# Mutational analysis of a minibinder against holo-[acyl-carrier-protein] synthase

The starting design was a 63-residue helical minibinder that rested its second and third helices against holo-[acyl-carrier-protein] synthase. All structures and outcomes described here are computed predictions, untested by experiment.

Target sequence: MSGQLVSIGTDIIECVRIAQMIEKHGEIFLQRVFTPREIQYCSSRKAATQHYAGRWAAKEAVLKVLGTGWAKGIQWTDIEVINEVSGAPTLTMHGKAAEIARERGIREVMLSISHCRGYATAFASGIT

Starting design: SKEELIEYFKKEFEEYLNEELVDFFMDLFEFMIDSHGGGLTLEELEDIHRDVVDELKEAKENQ

Predicted complex (target, then binder):
Amino acid sequence: MSGQLVSIGTDIIECVRIAQMIEKHGEIFLQRVFTPREIQYCSSRKAATQHYAGRWAAKEAVLKVLGTGWAKGIQWTDIEVINEVSGAPTLTMHGKAAEIARERGIREVMLSISHCRGYATAFASGIT
Amino acid sequence: SKEELIEYFKKEFEEYLNEELVDFFMDLFEFMIDSHGGGLTLEELEDIHRDVVDELKEAKENQ
């Protein structure tokens, strides 16, 4: 068998918490947490806040897969969620997050995101 | 305690940042604590704080 599941992570977040940060801090918050491609995608959606919340949850879930939390120089933007043509989210890691994944033998991280008006959640799995 | 550490972070940020940015980082830390499944560990808070302060010091040196 190729590829072995070695780690999982999940997170749930209230969409209103994301809405409050966007309302109060605007681009300061968005640019600190999300990449330009993520902002372009989420802001183009009818339910933009739900999509931002989903990406927040995804980044938290991936950090749990990596096992480090937000320590050791990892930036929020090191974890980037890009949607395929099908609409399915995929994960790209950069910077320190990518280094840690490699060091831990994680060759692929699979991702699932779900959201509604009140909540967003994400599940991530680390594959060797 | 986390509350004591957070108050310490606020005092350090006030040395480097205007009021708007201090307010932002404090709100961000509170949000991260709440969303991290019962809060960030003290080690994680210290690491994030150190990274932010280092960024601010580098920016100031390049003025």

On binder helix 2, Phe24, Leu28, Phe31 and Met32 covered a hydrophobic surface that included target Met21, Phe29 and Trp56. Binder Asp23 and Asp27 formed salt bridges with target Lys24, and binder Asp34 with target Arg17. Helix 3 followed the target loop containing Trp70, while binder Glu55 paired with target Arg32. All mutations below were in the binder, each step being built on and compared with the running best.

## Step 1: E19K, S35N, D51N, E55Q

It would seem that E19K, S35N, D51N and E55Q left predicted affinity higher. Binder Asn51 lay against target Trp70 and hydrogen-bonded to its backbone, replacing a bond to target Gly73. Binder Gln55 held target Arg32 by a hydrogen bond instead of a salt bridge. Binder Asn35 exchanged serine's bond to target Trp56 for light contacts, and binder Lys19 made no lasting contact. No single mutation could be credited, and all four were carried forward.

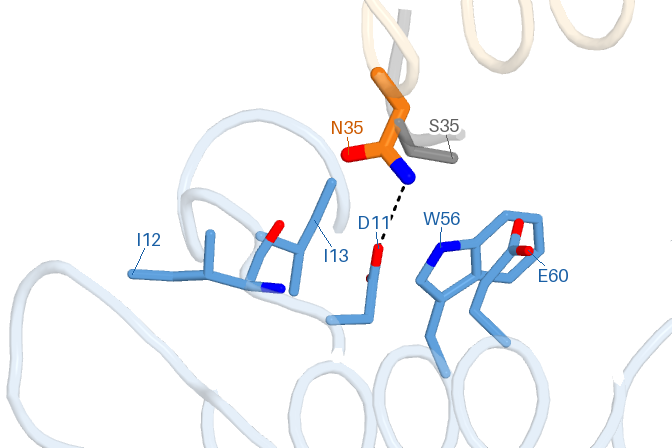
S35N beside target Asp11, Trp56 and Glu60, with the old side chain gray, the new one orange and target residues blue. The close-ups each come from a single predicted structure, whose polar contacts are dashed; the text counts only contacts that most of the models share.

## Step 2: F24W, D47N, Q55K

There was reason to expect that F24W, D47N and Q55K made binding much weaker. Binder Phe24 had nestled among target Met21, His25, Ile28, Phe29 and Arg32, where tryptophan may be too large. Binder Lys55 would also bring positive charge toward target Arg32. The variant could not be placed reliably, so both explanations are inferences.

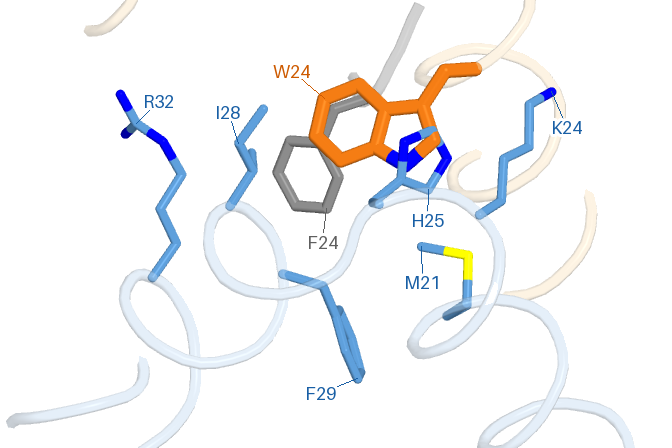
F24W overlaid on the earlier pose, among target Met21, His25, Ile28 and Phe29.

## Step 3: D23W, F24T, N35Y

Computation suggested far poorer binding with D23W, F24T and N35Y. No dependable complex emerged. The mutations removed the acid paired with target Lys24 and replaced the binder's Phe24 ring with a small polar group, probably leaving hydrophobic surface uncovered.

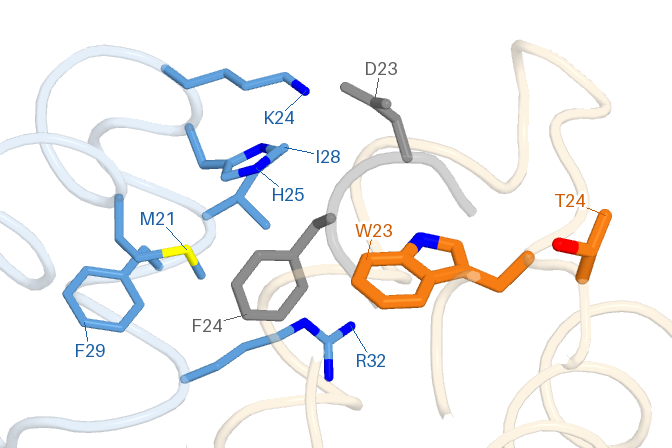
F24T and D23W overlaid on the earlier pose, near target Lys24, Ile28 and Phe29.

## Step 4: L21F, L28F, F31V

After L21F, L28F and F31V, the binder was predicted to bind much more loosely. Its placement became uncertain. Binder Leu28 had fitted against target Met21, Trp56 and Trp70, where a ring might crowd, while valine probably could not match the reach of binder Phe31 toward target Ile13 and Ile18.

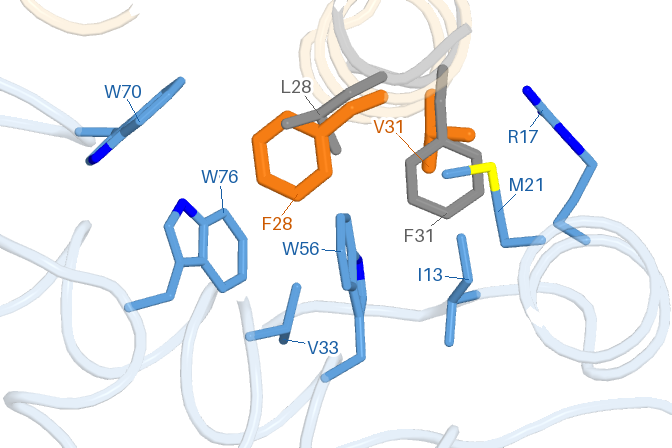
L28F and F31V with target Ile13, Met21, Trp56 and Trp70.

## Step 5: D23Q, F24L, F31W, H36R

Modeling suggested that, upon D23Q, F24L, F31W and H36R, the binder lost much of its affinity. No trustworthy arrangement was found. Reshaping both central phenylalanines may have spoiled the hydrophobic fit, and binder Gln23 lacked the charge to pair with target Lys24.

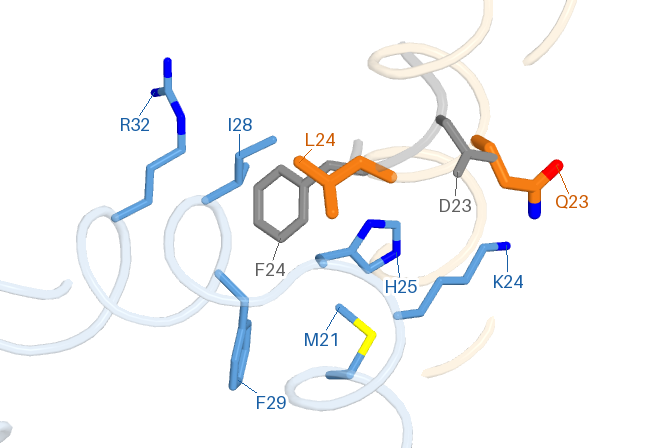
F24L and D23Q overlaid on the earlier pose, near target Met21, Lys24 and Phe29.

## Step 6: L21Q, D23R, E30W, N51L

Predicted affinity after L21Q, D23R, E30W and N51L was reduced. The binding geometry was unresolved. Leucine could not supply the side-chain hydrogen bond from binder Asn51 to the target Trp70 backbone, and binder Arg23 may have repelled target Lys24.

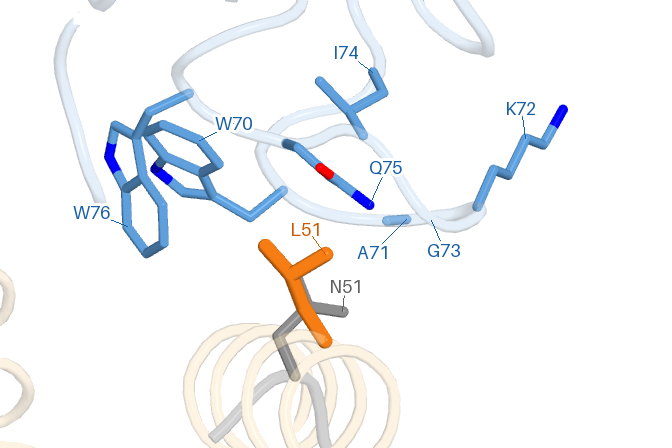
N51L beside target residues Trp70 through Trp76.

## Step 7: L21E, F25Q, N35S, E46R

It would seem that L21E, F25Q, N35S and E46R left predicted affinity about where it was. Binder Leu21 and Phe25 had leaned on target Arg32; now binder Gln25 hydrogen-bonded to it. Binder Asn51 gained bonds to the backbone of target Gly73 and Ile74, while binder Leu28 lost target Trp70. Gains and losses may have cancelled, and the mutations were not kept.

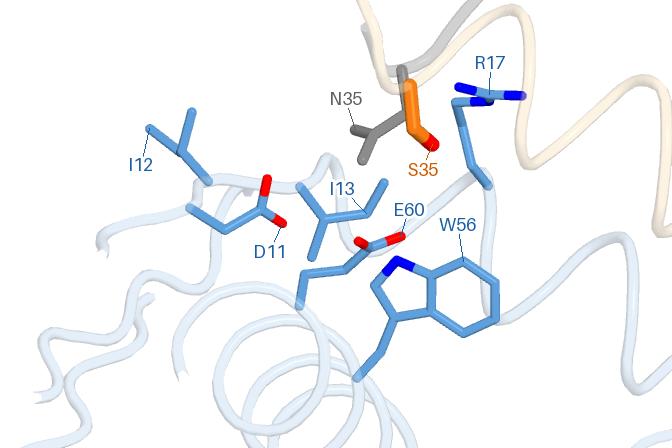
N35S near target Ile13, Arg17 and Trp56.

## Step 8: E15K, M32I, H49M

There was reason to expect that E15K, M32I and H49M made binding much stronger. Binder Met32 had touched target Trp70 and Trp76, whereas isoleucine sat against target Trp56 and Trp76. Binder Leu21, Leu28 and Phe31 gained contact with target Ile28, Trp76 and Met21, respectively, although the salt bridge from binder Asp23 was among the contacts lost.

The compact, branched isoleucine may have seated helix 2 more snugly. Binder Lys15 and Met49 made no persistent target contact, but indirect contributions could not be excluded. All three mutations entered the running best.

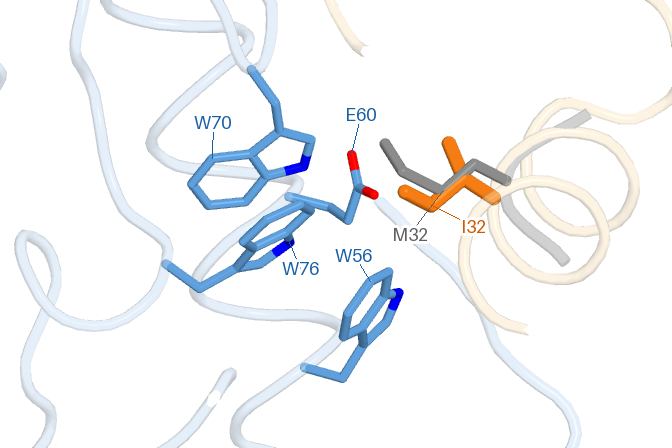
M32I among target Trp56, Trp70 and Trp76.

## Step 9: D23P, F24Y, D47S, Q55M

Computation suggested far poorer binding with D23P, F24Y, D47S and Q55M. The variant found no well-defined position. Proline may have distorted binder helix 2, tyrosine added a hydroxyl to a largely hydrophobic site, and methionine could not reproduce the hydrogen bond from binder Gln55 to target Arg32.

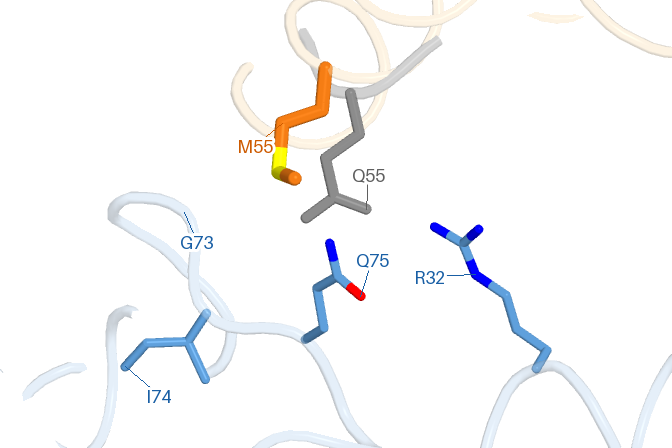
Q55M overlaid on the earlier pose, near target Arg32, Ile74 and Gln75.

## Step 10: I6F, A59E

After I6F and A59E, the binder was predicted to bind more tightly. Binder Ala59 had made no stable contact, but the longer, acidic glutamate formed a salt bridge with target Arg32. Binder Gln55 also settled against target Gln75. The new charge pair was a plausible cause, although binder Phe6, outside the interface, was not tested separately. Both mutations were carried forward.

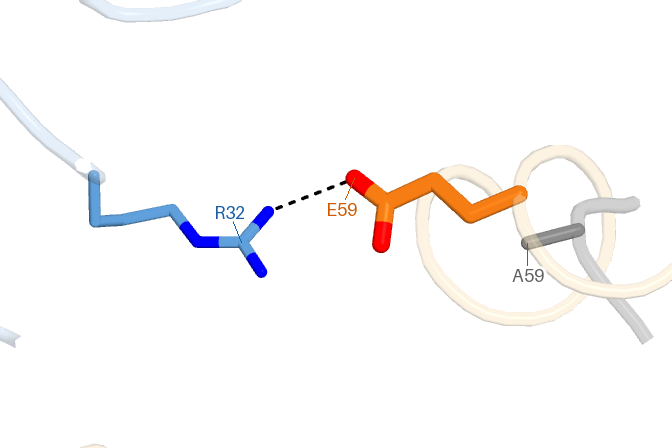
A59E beside target Arg32.

## Step 11: E20L, D27N, H36I

Modeling suggested a large loss of affinity upon E20L, D27N and H36I. The complex was poorly defined. Binder Asp27 had formed a salt bridge with target Lys24, and binder His36 a hydrogen bond with target Glu60. Neutral asparagine and nonpolar isoleucine could not preserve these respective interactions, which may explain the decline.

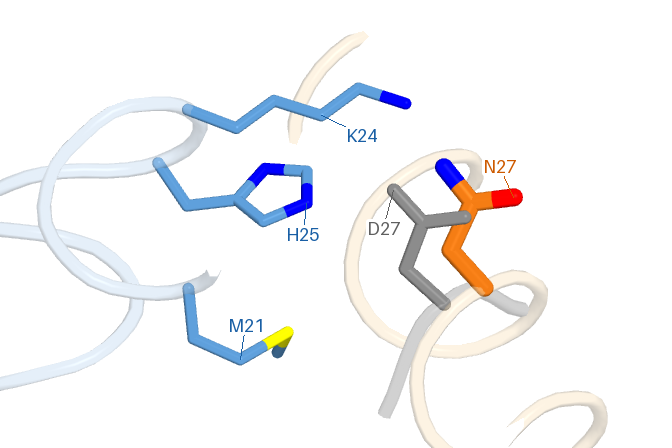
D27N overlaid on the earlier pose, near target Met21, Lys24 and His25.

## Step 12: F24I, L56R

Predicted affinity after F24I and L56R was sharply reduced. No reliable placement was obtained. Isoleucine, though hydrophobic, lacks the flat face that binder Phe24 had offered target His25 and Phe29. Binder Arg56 might also have repelled target Arg32, which the original leucine had only grazed.

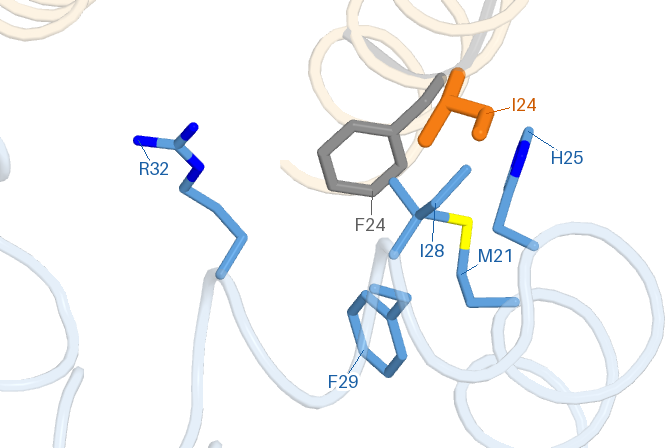
F24I overlaid on the earlier pose, among target His25, Phe29 and Arg32.

## Step 13: D23Q, F31W, D47Y, N51I

It would seem that D23Q, F31W, D47Y and N51I left predicted affinity far lower. The binder's position was doubtful. Binder Asn51 had hydrogen-bonded to the backbone of target Trp70, Gly73 and Ile74, which an isoleucine side chain cannot do. Binder Trp31 may also have overfilled the site by target Ile13 and Ile18.

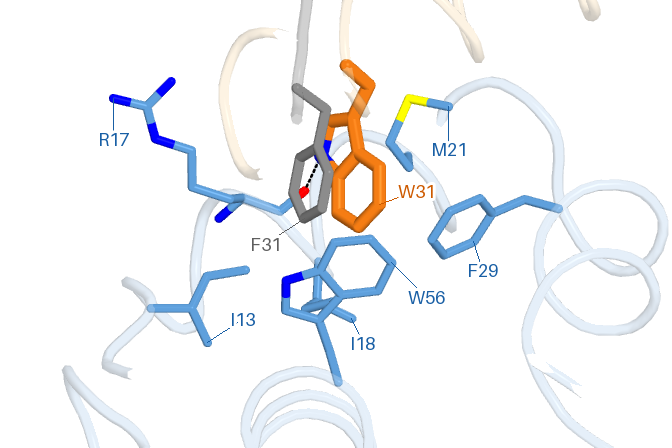
F31W among target Ile13, Ile18, Met21 and Trp56.

## Step 14: D47F, N51I, E59Y

There was reason to expect that D47F, N51I and E59Y made binding much weaker. No convincing complex resulted. Binder helix 3 lost both the amide that held the target loop and the acid that paired with target Arg32, and added hydrophobic bulk apparently did not compensate.

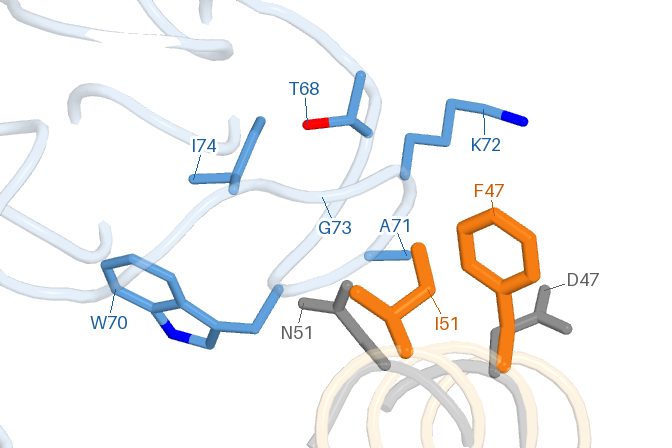
N51I and D47F overlaid on the earlier pose, beside target Trp70, Ala71 and Gly73.

## Step 15: F31L, N35D, I48T, Q55N

Computation suggested poorer binding with F31L, N35D, I48T and Q55N. In the running best, binder Asn35 hydrogen-bonded to target Asp11, Trp56 and the Ile12 backbone. Aspartate kept the tryptophan bond but placed negative charge near target Asp11 and Glu60, a likely penalty. The shorter binder Asn55 lost the bond to the target Ile74 backbone, and binder Leu31 covered less surface. Binder Thr48 still met target Trp70.

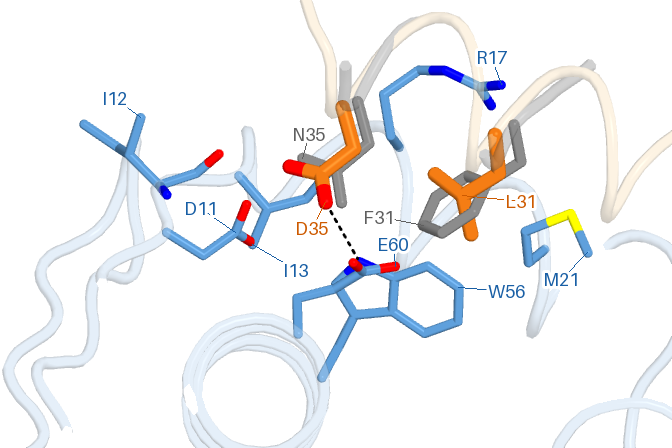
F31L and N35D near target Asp11, Ile13, Trp56 and Glu60.

## Step 16: F31L, G39N

After F31L and G39N, the binder was predicted to bind about as before. Binder Leu31 retained target Ile13, Arg17 and Trp56 but lost target Ile18 and Met21, while binder Asn39, in a loop, made no lasting contact. This tolerance suggested that the other mutations drove the decline in step 15. Neither mutation was kept.

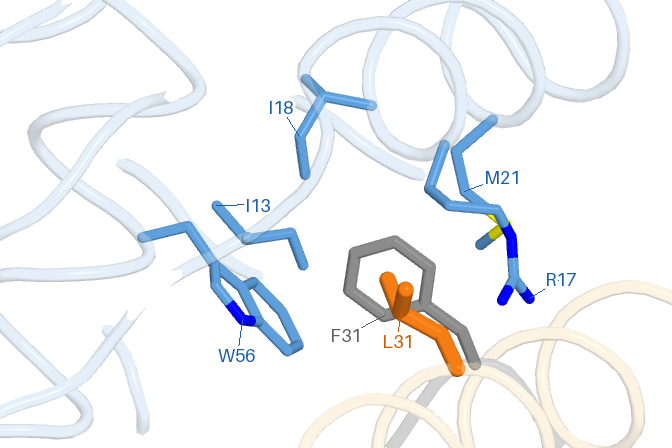
F31L among target Ile13, Arg17, Ile18, Met21 and Trp56.

## Step 17: L28Q, N51H

Modeling suggested that, upon L28Q and N51H, the binder lost much of its affinity. It also sat differently: binder Gln28 met target Ser112 and Phe123, whereas leucine had contacted target Met21 and Trp76, and binder His51 had no consistent partner. A polar group in the hydrophobic face, a ring replacing the loop-binding amide, or both may have disfavored the original site.

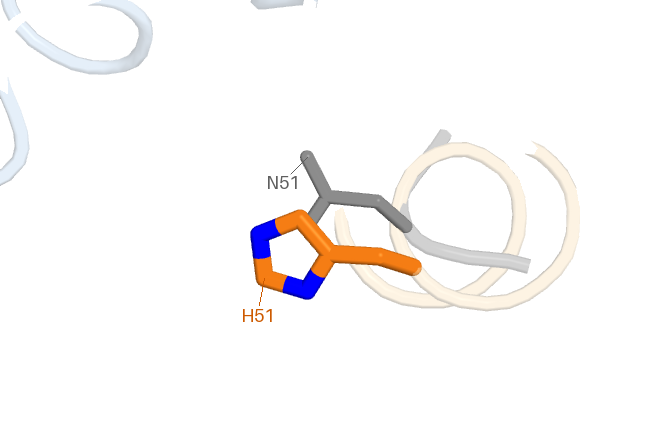
N51H with the old binder overlaid on the new pose and no target residue close enough to draw.

## Step 18: F31L, H36S

Predicted affinity after F31L and H36S was essentially unchanged. Binder Leu31 kept target Arg17 and Trp56, while binder Ser36 lost histidine's bond to target Glu60, suggesting that this bond was dispensable. Binder Leu28 and Val52 parted from target Trp76, and binder Gln55 regained a bond to target Arg32. The running best was retained.

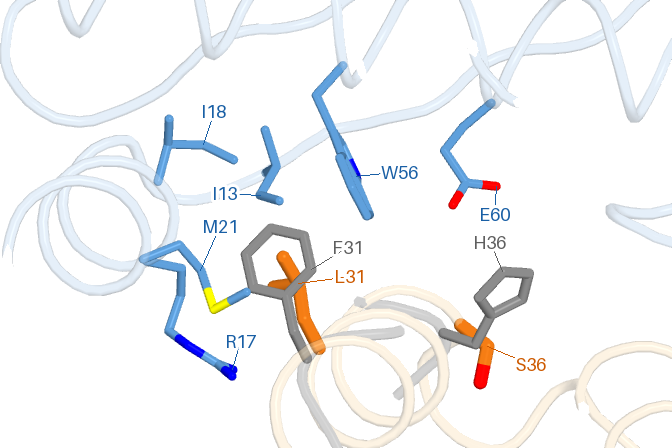
F31L and H36S near target Arg17, Trp56 and Glu60.

## Step 19: L28E, N35Y, D47Y, E59Y

It would seem that L28E, N35Y, D47Y and E59Y left predicted affinity far lower. The variant could not be positioned with confidence. Binder Glu28 would probably bury a charge beside target Met21 and Trp76, while tyrosines displaced the hydrogen-bonding amide of binder Asn35 and the salt-bridging acid of binder Glu59.

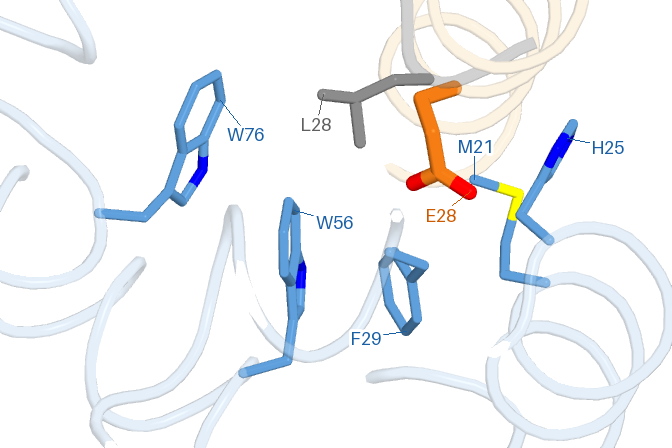
L28E overlaid on the earlier pose, near target Met21, Trp56 and Trp76.

## Final design and target preferences

The best design came from step 10 and was predicted to bind far better than the start. It combined E19K, S35N, D51N and E55Q with E15K, M32I and H49M, followed by I6F and A59E.

Final design: SKEELFEYFKKEFEKYLNKELVDFFMDLFEFIIDNHGGGLTLEELEDIMRNVVDQLKEEKENQ

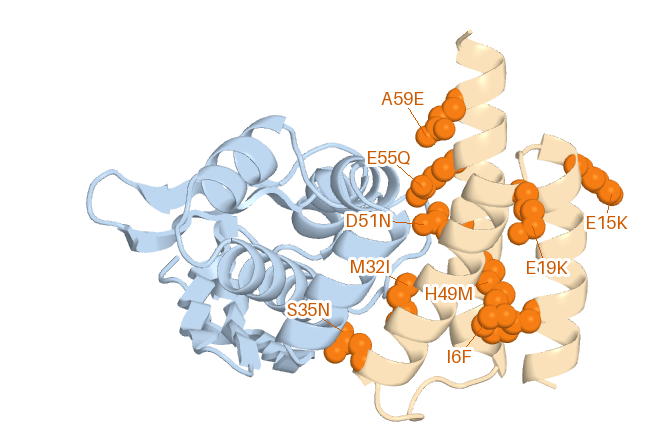
The final complex, with the target pale blue, the binder pale orange and side chains that differ from the start as orange spheres.

The predictions favored a hydrophobic face of binder Phe24, Leu28, Phe31 and Ile32 over target Met21, Phe29, Trp56 and Trp76. Every variant replacing binder Phe24 or Leu28 fared far worse, although each carried other mutations. Binder position 31 accepted leucine, whereas variants with valine or tryptophan there did poorly.

Around this face, the predictions favored neutral amides: binder Asn35 beside target Asp11, and binder Asn51 and Gln55 along the target loop backbone. Acids suited binder positions 27 and 59, opposite target Lys24 and Arg32. The combined mutations argued against polar groups or extra bulk within the hydrophobic face, hydrophobic replacements for binder Asn51, and charges placed beside like charges on the target.